The target was a ChlI/MoxR AAA lid domain-containing protein from the TACK group.

Target sequence: MKKYIVEIVNKIRSMKEIRIGPGPRASIWLYKGSRALAFIEGRGYVIPDDVKKIALLAIPHRFKLKPEVDIEPIEIVRKALEEVEVPKL

Starting nanobody binder (both chains numbered sequentially): QVQLQESGGGLVQAGGSLRLSCAASGYTFDFDATGWYRQAPGKEREFVAAIFLGGVPYYADSVKGRFTISRDNAKNTVYLQMNSLKPEDTAVYYCAAMELSPGTKDYWGQGTQVTVSS

Structure prediction before any mutation:
């Protein structure tokens, strides 16, 4: 699951709409947040859906778009999640 | 060592508001999540809301749009603002905190009664 988290953050950093990508703490927040969500859901393991939920909640506020871009930040995260390969468990 | 103390519970009329507080003592900066569960008589304890490391809130569907969780790091306190309260929100509300490293440890408060009357 750590590789998937890093790939999501790196995908967002690489998108042409991005002026300033998510900082290094973004991966930590995804990792710890997805573990906490799994625990709340009664699981001892993280699934890809946990990571996706946390990403949509946490990441739209952690990057800056170029001034000419007229897209909501959450839509950038949705696009990144669609483009990153979901690991099979 | 770690202690969680709830406050702010009480009796309120339907449609009213209440703010619960959960103050942590002992040490406080390593919680991966802090939040609230509730238990009504004859029912299982259920998740209400949590705030994750980095300030990310997460809510049960039954309270979305009515409850807001927040954290004051300077006071080591997590708040639950409960608006538009309904009789079905009547329960004992427990503060809970979670440390996921090393291993999983959870900490629980004593609970505070919230009663919502018609």
């Amino acid at each position: 699951m750590k590789k998937y988290i890093v790939e999501i953050v790196n995908k967002i950093r690489s998108m042409k709409e991005i002026r300033i990508g998510p900082g290094p703490r973004a991966s930590i927040w995804l990792y710890k947040g997805s573990r906490a969500l799994a625990f709340i859901e009664g699981r001892g393991y993280v699934i890809p859906d946990d990571v996706k939920k946390i990403a949509l909640l946490a990441i739209p506020h952690r990057f800056k778009l170029k001034p000419e871009v007229d897209i909501e930040p959450i839509e950038i995260v949705r696009k990144a999640l669609e483009e990153v390969e979901v690991p099979k468990l | 060592q770690v202690q969680l103390q709830e406050s702010g519970g009480g009796l309120v009329q339907a449609g009213g508001s209440l703010r619960l507080s959960c103050a942590a003592s002992g040490y406080t900066f390593d919680f991966d999540a802090t939040g609230w569960y509730r238990q009504a008589p004859g029912k299982e304890r259920e998740f209400v809301a949590a705030i994750f490391l980095g300030g990310v809130p997460y809510y049960a569907d039954s309270v979305k749009g009515r409850f807001t969780i927040s954290r004051d790091n300077a006071k080591n306190t997590v708040y639950l603002q409960m608006n538009s309260l309904k009789p079905e929100d009547t329960a004992v509300y427990y503060c809970a905190a979670m440390e996921l490293s090393p291993g999983t440890k959870d900490y629980w408060g004593q609970g505070t009664q919230v009663t919502v009357s018609s």

All structures and binding outcomes described here were computational predictions, not measurements.

## Mutant 1

The binder's CDR2 received leucine 53 to serine and glycine 54 to serine. Leu53 had rested against target Lys32, and Gly54 had formed a backbone hydrogen bond with target Arg62. According to the model, the pair likely had no effect on binding, and it was not kept. Ser54 preserved the bond and reached target Trp29, perhaps offsetting Ser53's scant contact and the loss of binder Asp32's salt bridge to target Lys32.

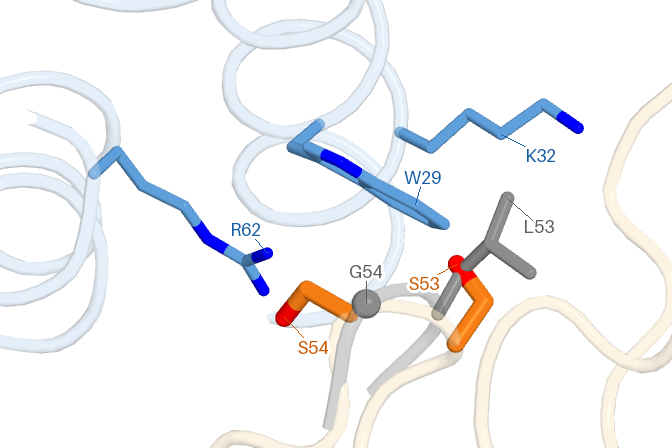
Leucine 53 to serine and glycine 54 to serine (old side chains gray, new orange), with target Trp29, Lys32 and Arg62 (blue). Throughout, dashed lines are the polar contacts of just the one model drawn; the discussion ignores those that don't recur across predictions.

## Mutant 2

Leucine 53 to valine, beside target Lys32, was combined with aspartate 106 to glutamine in CDR3, where aspartate had grazed target Phe39. With these in place, the modelled binder plausibly bound better, and it became the parent sequence. Val53 contacted both Trp29 and Lys32 of the target, while Gln106 settled against Phe39. A compact hydrophobe and an uncharged amide may each have suited their aromatic neighbours.

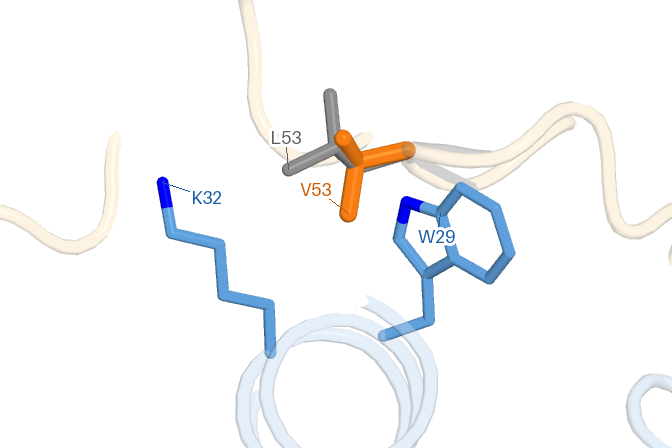
Leucine 53 to valine, with target Trp29 and Lys32.

## Mutant 3

The mutations were glycine 54 to leucine, leucine 100 to isoleucine and threonine 104 to serine. Gly54 had bonded to target Arg62. In CDR3, Leu100 had covered target Lys32, Arg35 and Ala36, with a backbone hydrogen bond to Arg35, and Thr104 had touched target Phe39. The set was predicted to be probably looser than the parent sequence and was dropped. Leu54 lay against target Trp29 and Arg62, and Ile100 and Ser104 both met Phe39, but the backbone bonds disappeared, possibly outweighing the added packing.

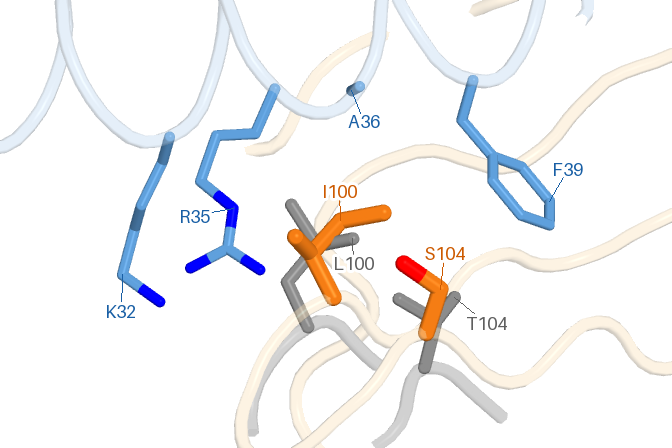
Leucine 100 to isoleucine and threonine 104 to serine, with target Lys32, Arg35, Ala36 and Phe39.

## Mutant 4

Tyrosine 58 to valine in CDR2 accompanied serine 101 to alanine in CDR3. Tyr58 had leaned on target Leu37 and hydrogen-bonded to target Glu41, whereas Ser101 had only brushed target Arg35. The model indicated that the pair likely diminished binding greatly, and it was discarded. No reliable bound arrangement emerged. Valine, short and unable to hydrogen-bond through its side chain, presumably could not replace tyrosine.

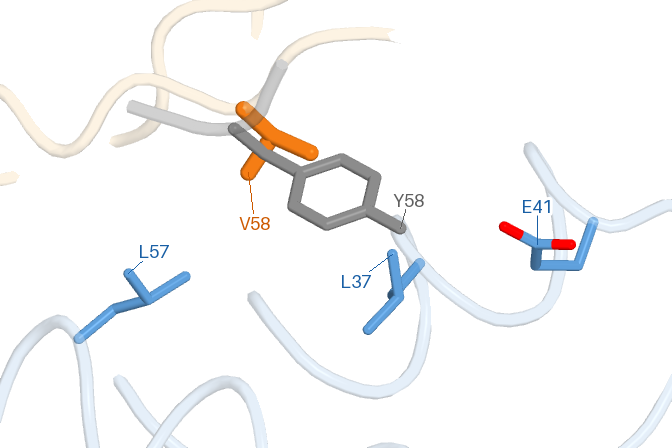
Tyrosine 58 to valine, with target Leu37, Glu41 and Leu57.

## Mutant 5

This mutant carried leucine 100 to valine and threonine 104 to histidine, at positions facing target Lys32, Arg35 and Ala36, and target Phe39, respectively. With both present, the binder plausibly bound worse in the prediction, so the parent sequence stood. His104 still met Phe39, and Val100 kept the backbone bond to Arg35 but lost Lys32. Valine's shorter reach may have mattered.

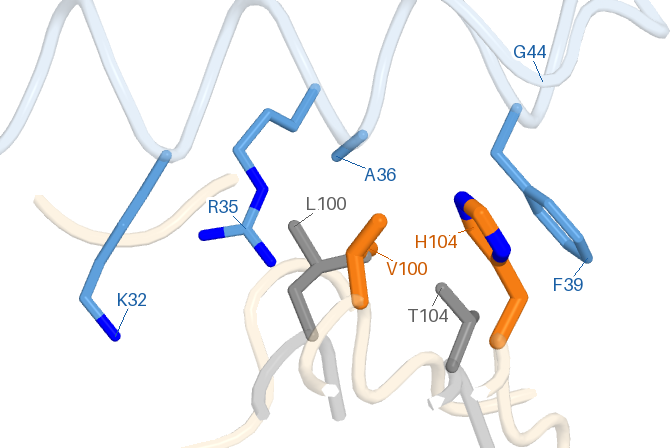
Leucine 100 to valine and threonine 104 to histidine, with target Lys32, Arg35, Ala36 and Phe39.

## Mutant 6

Glycine 54 to serine, valine 56 to histidine and leucine 100 to histidine were introduced together. The original residues had engaged, in turn, target Arg62, target Leu57 and Ala58, and target Lys32, Arg35 and Ala36. The combination was computed to be probably far looser than the parent sequence and was set aside. The complex could not be modelled with confidence. Because Ser54 had been tolerated in mutant 1, polar rings replacing aliphatic side chains were the likelier cause.

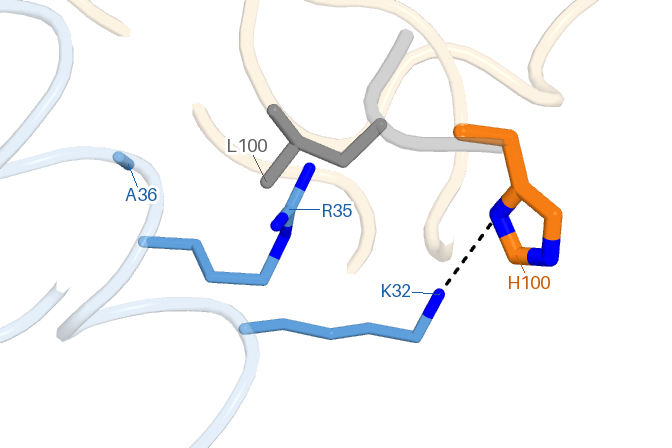
Leucine 100 to histidine, with target Lys32, Arg35 and Ala36.

## Mutant 7

The mutations were phenylalanine 52 to leucine and glycine 54 to alanine in CDR2, and methionine 98 to isoleucine in CDR3. On the target, Phe52 had covered Gly33, Ala36, Leu37, Ile40 and Ile54, Gly54 had bonded to Arg62, and Met98 had touched Ala36 and Phe39. By the model's account, the set likely enhanced binding, and it was carried forward. Ala54 met target Trp29, while Ile98 and now binder Leu100 lay against Phe39. However, Leu52 made only light contact, and the Arg62 bond and binder Asp32's salt bridge were absent, so the contacts did not readily explain the gain.

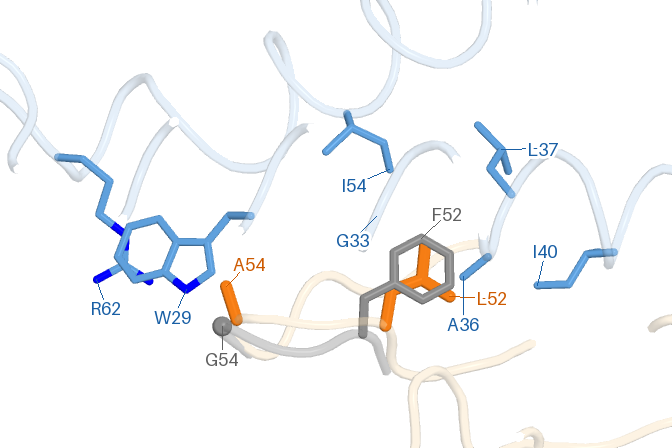
Phenylalanine 52 to leucine and glycine 54 to alanine, with target Trp29, Ala36, Ile40, Ile54 and Arg62.

## Mutant 8

Valine 53 to leucine was paired with tyrosine 58 to asparagine. Val53 had contacted target Trp29 and Lys32; Tyr58 had rested on target Leu37 and Ile40 while bonding to Glu41. Carrying these mutations, the modelled binder plausibly bound much worse and was not retained. Leu53 only skimmed its neighbours. Asn58 kept the packing partners but bonded to target Lys53 instead, suggesting that this bond could not substitute for the one to Glu41.

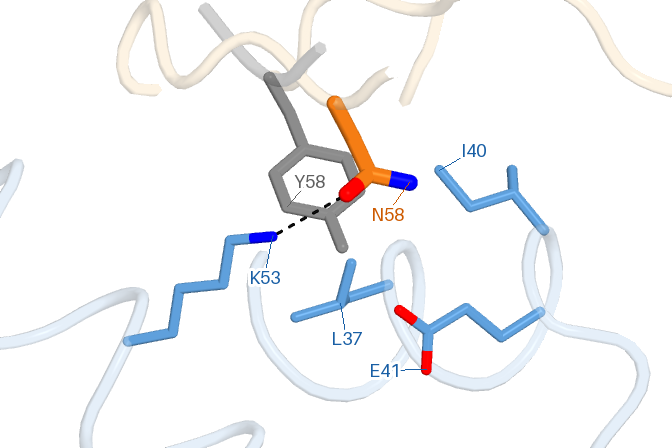
Tyrosine 58 to asparagine, with target Leu37, Ile40, Glu41 and Lys53.

## Mutant 9

Leucine 52 to valine, at a position in light contact with target Ala36 and its neighbours, accompanied tyrosine 58 to phenylalanine, which removed the hydroxyl facing target Glu41. The predictions marked the pair as probably far looser than the parent sequence, which was kept. Val52 sat against Ala36, and Phe58 contacted target Leu37, Ile54 and Leu57 but lost Ile40 and Glu41. The hydroxyl may have held the ring in position.

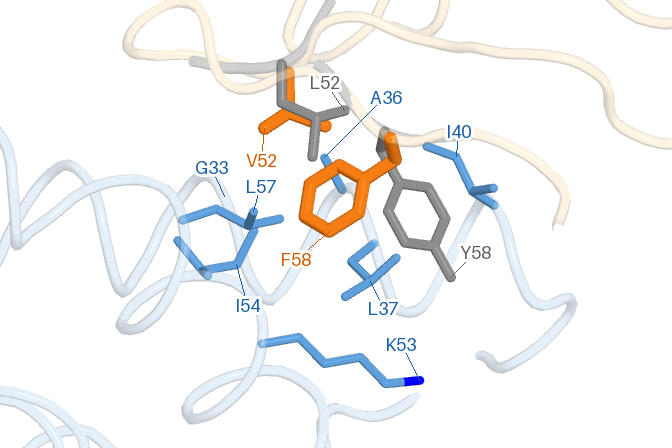
Leucine 52 to valine and tyrosine 58 to phenylalanine, with target Ala36, Leu37, Ile40, Ile54 and Leu57.

## Mutant 10

Proline 57 to aspartate and tyrosine 58 to methionine altered adjacent CDR2 residues. Pro57 had grazed target Leu57, and Tyr58 had engaged target Leu37, Ile40 and Glu41. According to the model, the pair likely weakened binding sharply, and it was dropped. Asp57 remained peripheral, and Met58 merely brushed target Leu37, Lys53 and Leu57. A flexible thioether apparently replaced neither the ring's packing nor its hydrogen bond.

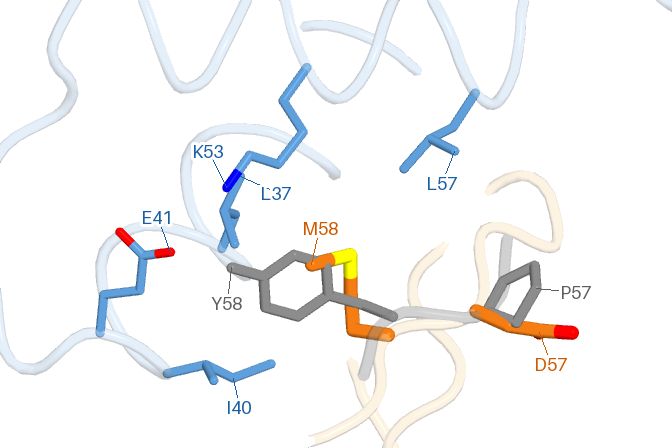
Proline 57 to aspartate and tyrosine 58 to methionine, with target Leu37, Ile40, Glu41, Lys53 and Leu57.

## Mutant 11

Alanine 54 to glycine removed the methyl group against target Trp29, and tyrosine 58 to lysine replaced the residue spanning target Leu37, Ile40 and Glu41. With these in place, the binder plausibly bound far worse in the model and was discarded. Gly54 lost Trp29. Lys58 formed a salt bridge with Glu41 but left Ile40 and approached target Lys53, where repulsion between like charges may have eroded any benefit.

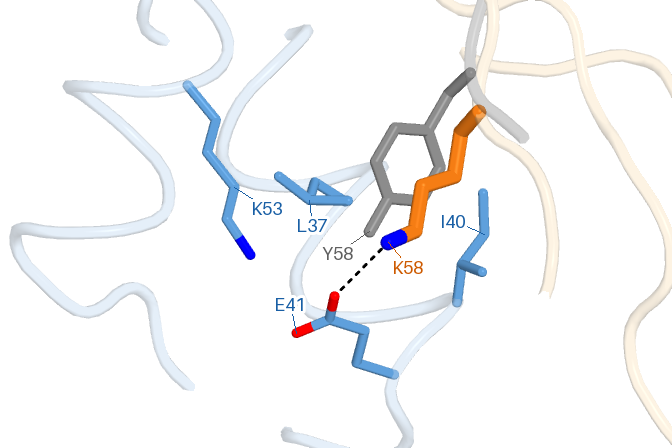
Tyrosine 58 to lysine, with target Leu37, Ile40, Glu41 and Lys53.

## Mutant 12

Phenylalanine 31 to leucine in CDR1 was combined with proline 57 to leucine. Phe31 had made no consistent target contact, and Pro57 had only skimmed target Leu57. The pair was predicted to be probably tighter than the parent sequence and replaced it. Neither new leucine gained contacts, although binder Leu52 settled onto target Ala36. The effect may have been indirect, through loop conformation.

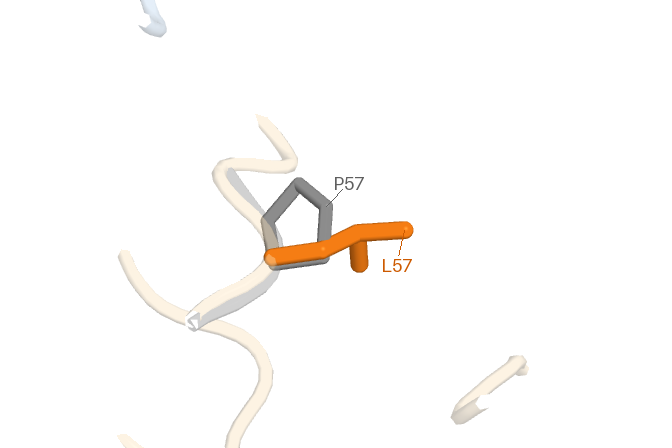
Proline 57 to leucine, with no target residue near enough to be drawn.

## Mutant 13

The binder received leucine 57 to phenylalanine, at the fringe of target Leu57, and tyrosine 58 to phenylalanine, over target Leu37, Ile40 and Glu41. The model indicated that these likely diminished binding greatly, and neither was kept. Phe57 stayed marginal, and Phe58 retained only Leu37. The agreement with mutant 9, despite a different accompanying mutation, implicated the missing hydroxyl.

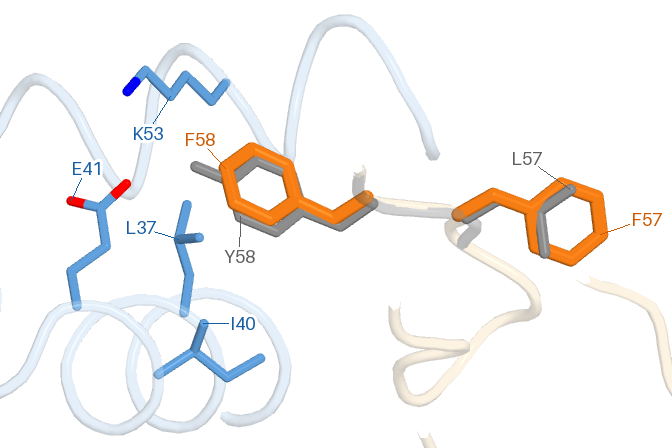
Leucine 57 to phenylalanine and tyrosine 58 to phenylalanine, with target Leu37, Ile40, Glu41 and Lys53.

## Mutant 14

Valine 53 to aspartate and valine 56 to tyrosine replaced residues lying against target Trp29 and Lys32, and target Leu57 and Ala58, respectively. With both present, the modelled binder plausibly bound much worse, so the parent sequence stood. Tyr56 added a hydrogen bond to the backbone of Ala58, but Asp53 lost stable contact despite the nearby lysine. Binder Ala54's backbone bond to target Arg62, present again in the parent sequence, also disappeared. Added charge or bulk may have displaced the loop.

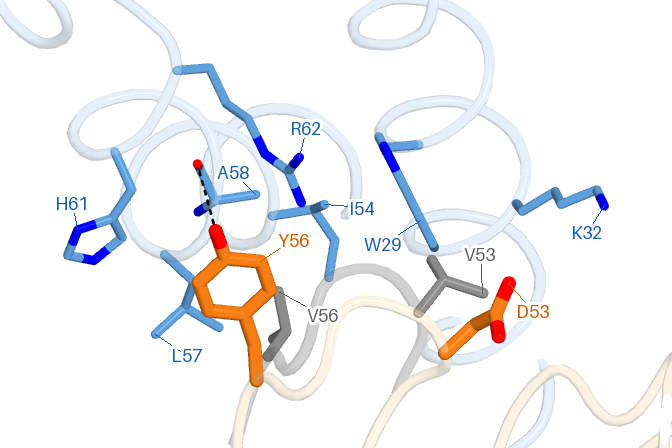
Valine 53 to aspartate and valine 56 to tyrosine, with target Trp29, Lys32, Leu57, Ala58 and Arg62.

## Mutant 15

The mutations were phenylalanine 29 to aspartate in CDR1, valine 56 to isoleucine and threonine 104 to proline. Phe29 had lacked persistent target contact, Val56 had touched target Leu57 and Ala58, and Thr104 had touched target Phe39. In the predictions, the set was probably indistinguishable from the parent sequence, and it was not adopted. Asp29 stayed clear of the target, Ile56 additionally reached target Ile54, and Pro104 kept Phe39. Similar packing may have explained the similar result.

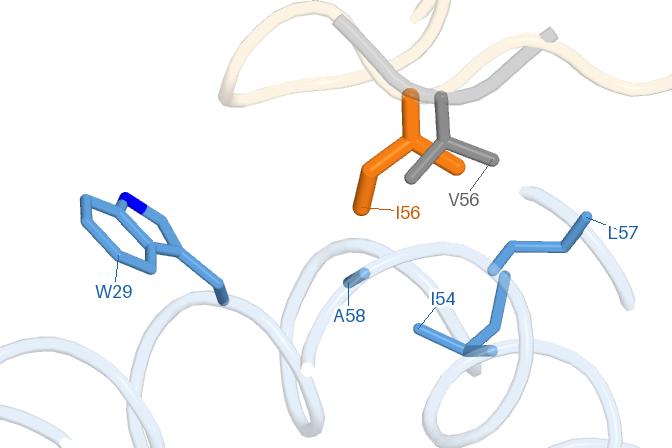
Valine 56 to isoleucine, with target Trp29, Ile54, Leu57 and Ala58.

## Mutant 16

Leucine 52 to valine and leucine 57 to methionine changed binder residues that had rested on target Ala36 and brushed target Leu57, respectively. By the model's account, the pair likely diminished binding, and it was dropped. Both replacements kept the same contacts, which left the decline unexplained.

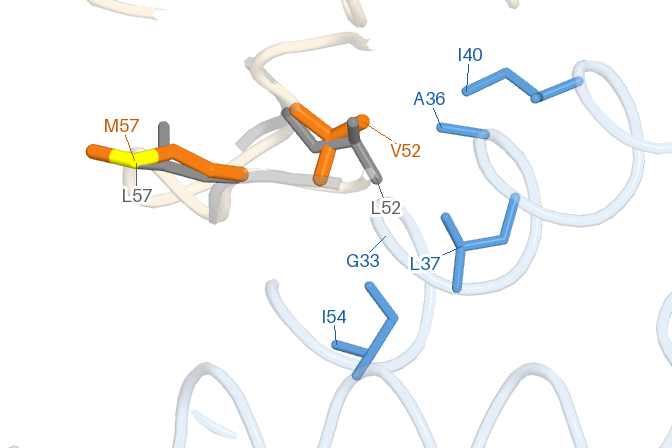
Leucine 52 to valine and leucine 57 to methionine, with target Gly33, Ala36, Leu37, Ile40 and Ile54.

## Mutant 17

This mutant combined aspartate 32 to glycine in CDR1, leucine 57 to tyrosine and glutamine 106 to arginine. The first two positions had only grazed the target, at Lys32 and Ala36 and at Leu57, while Gln106 had lain against target Phe39. So altered, the binder plausibly bound worse in the model and was set aside. Gly32 lost contact, Tyr57 remained peripheral, and Arg106 bonded to the backbone of Phe39. Binder Tyr58 and Leu100 left target Ile40 and Phe39, respectively, perhaps costing more than that bond supplied.

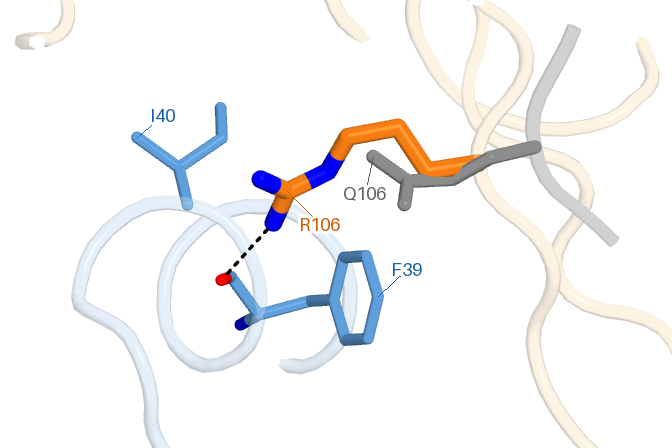
Glutamine 106 to arginine, with target Phe39 and Ile40.

## Mutant 18

Alanine 54 to proline accompanied leucine 100 to tyrosine. Ala54 had engaged target Trp29 and Arg62, and Leu100 had covered target Arg35, Ala36 and Phe39. The pair was computed to be probably far looser than the parent sequence and was discarded. Pro54 kept its contacts, Tyr100 bonded to the backbone of Arg35 and Ala36, and binder Asp32 regained its salt bridge. However, both Tyr100 and binder Thr104 lost Phe39, suggesting that the larger ring disturbed CDR3 packing.

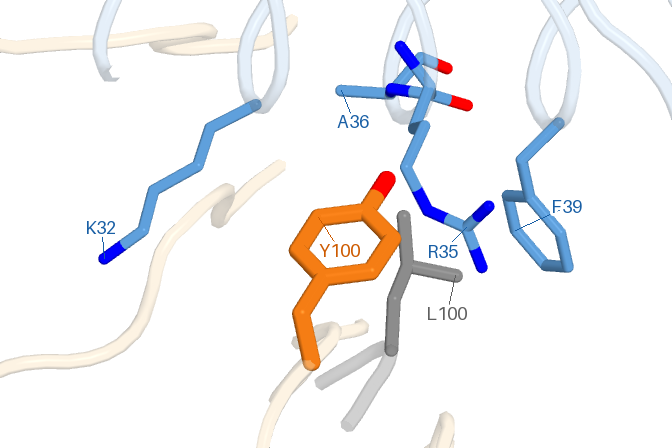
Leucine 100 to tyrosine, with target Lys32, Arg35, Ala36 and Phe39.

## Mutant 19

Alanine 50 to valine, at a CDR2 position skimming target Ile40, was paired with leucine 100 to glutamine, over target Arg35, Ala36 and Phe39. According to the model, these likely reduced binding, and neither was kept. Val50 pressed against Ile40, while binder Tyr58 lost that residue and binder Leu52 left Ala36. Gln100 bonded to the backbone of target Lys32 but gave up Phe39. Crowding or lost hydrophobic contact may have been responsible.

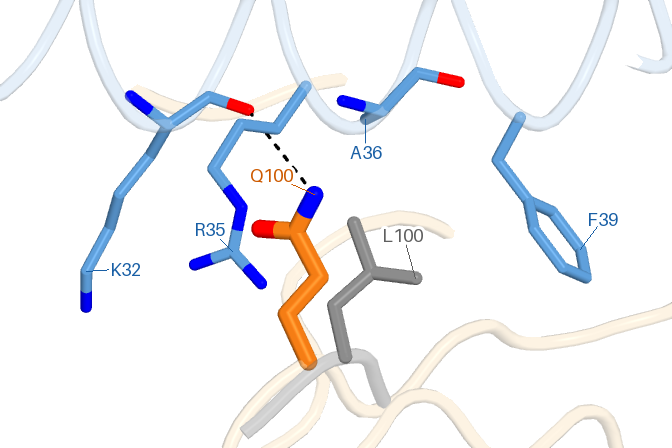
Leucine 100 to glutamine, with target Lys32, Arg35, Ala36 and Phe39.

## Final design and target preferences

The best design was mutant 12, which included the mutations of mutants 2 and 7. It was predicted to bind far better than the starting nanobody, with moderate confidence in the modelled interface.

Final sequence: QVQLQESGGGLVQAGGSLRLSCAASGYTFDLDATGWYRQAPGKEREFVAAILVAGVLYYADSVKGRFTISRDNAKNTVYLQMNSLKPEDTAVYYCAAIELSPGTKQYWGQGTQVTVSS

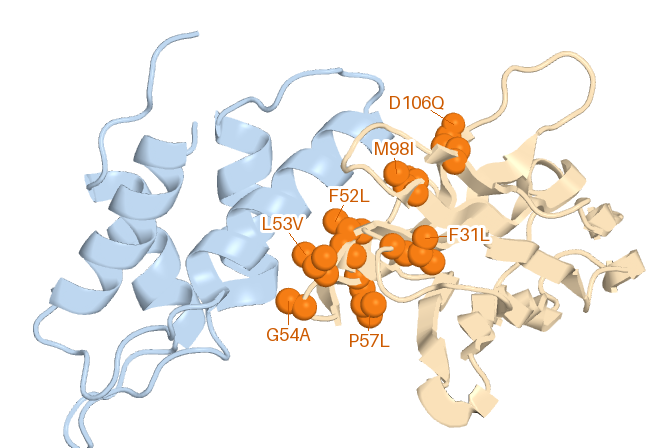
The final complex, with the target pale blue, the binder pale orange and side chains differing from the start as orange spheres.

The predictions favored mostly hydrophobic coverage of the target's helices, although mutations were never tested singly. The clearest preference was for tyrosine at binder position 58, with its ring on target Leu37 and Ile40 and its hydroxyl toward Glu41; every mutant lacking it fared far worse. Leucine was favored at position 100, against target Arg35, Ala36 and Phe39, over β-branched, aromatic or polar replacements. Binder Ile98, Thr104 and Gln106 also surrounded Phe39, and framework Phe47 covered target Ile40.

In CDR2, the predictions favored compact aliphatic residues: Leu52 on target Ala36, Val53 on target Trp29 and Lys32, Ala54 by target Trp29 with a backbone bond to Arg62, and valine or isoleucine at position 56 on target Leu57 and Ala58. Leucines at binder positions 31 and 57 may have helped indirectly. The predictions argued against valine at 52, aspartate at 53, aromatic rings at 56 and trading hydrophobic packing for extra hydrogen bonds or binder Asp32's salt bridge.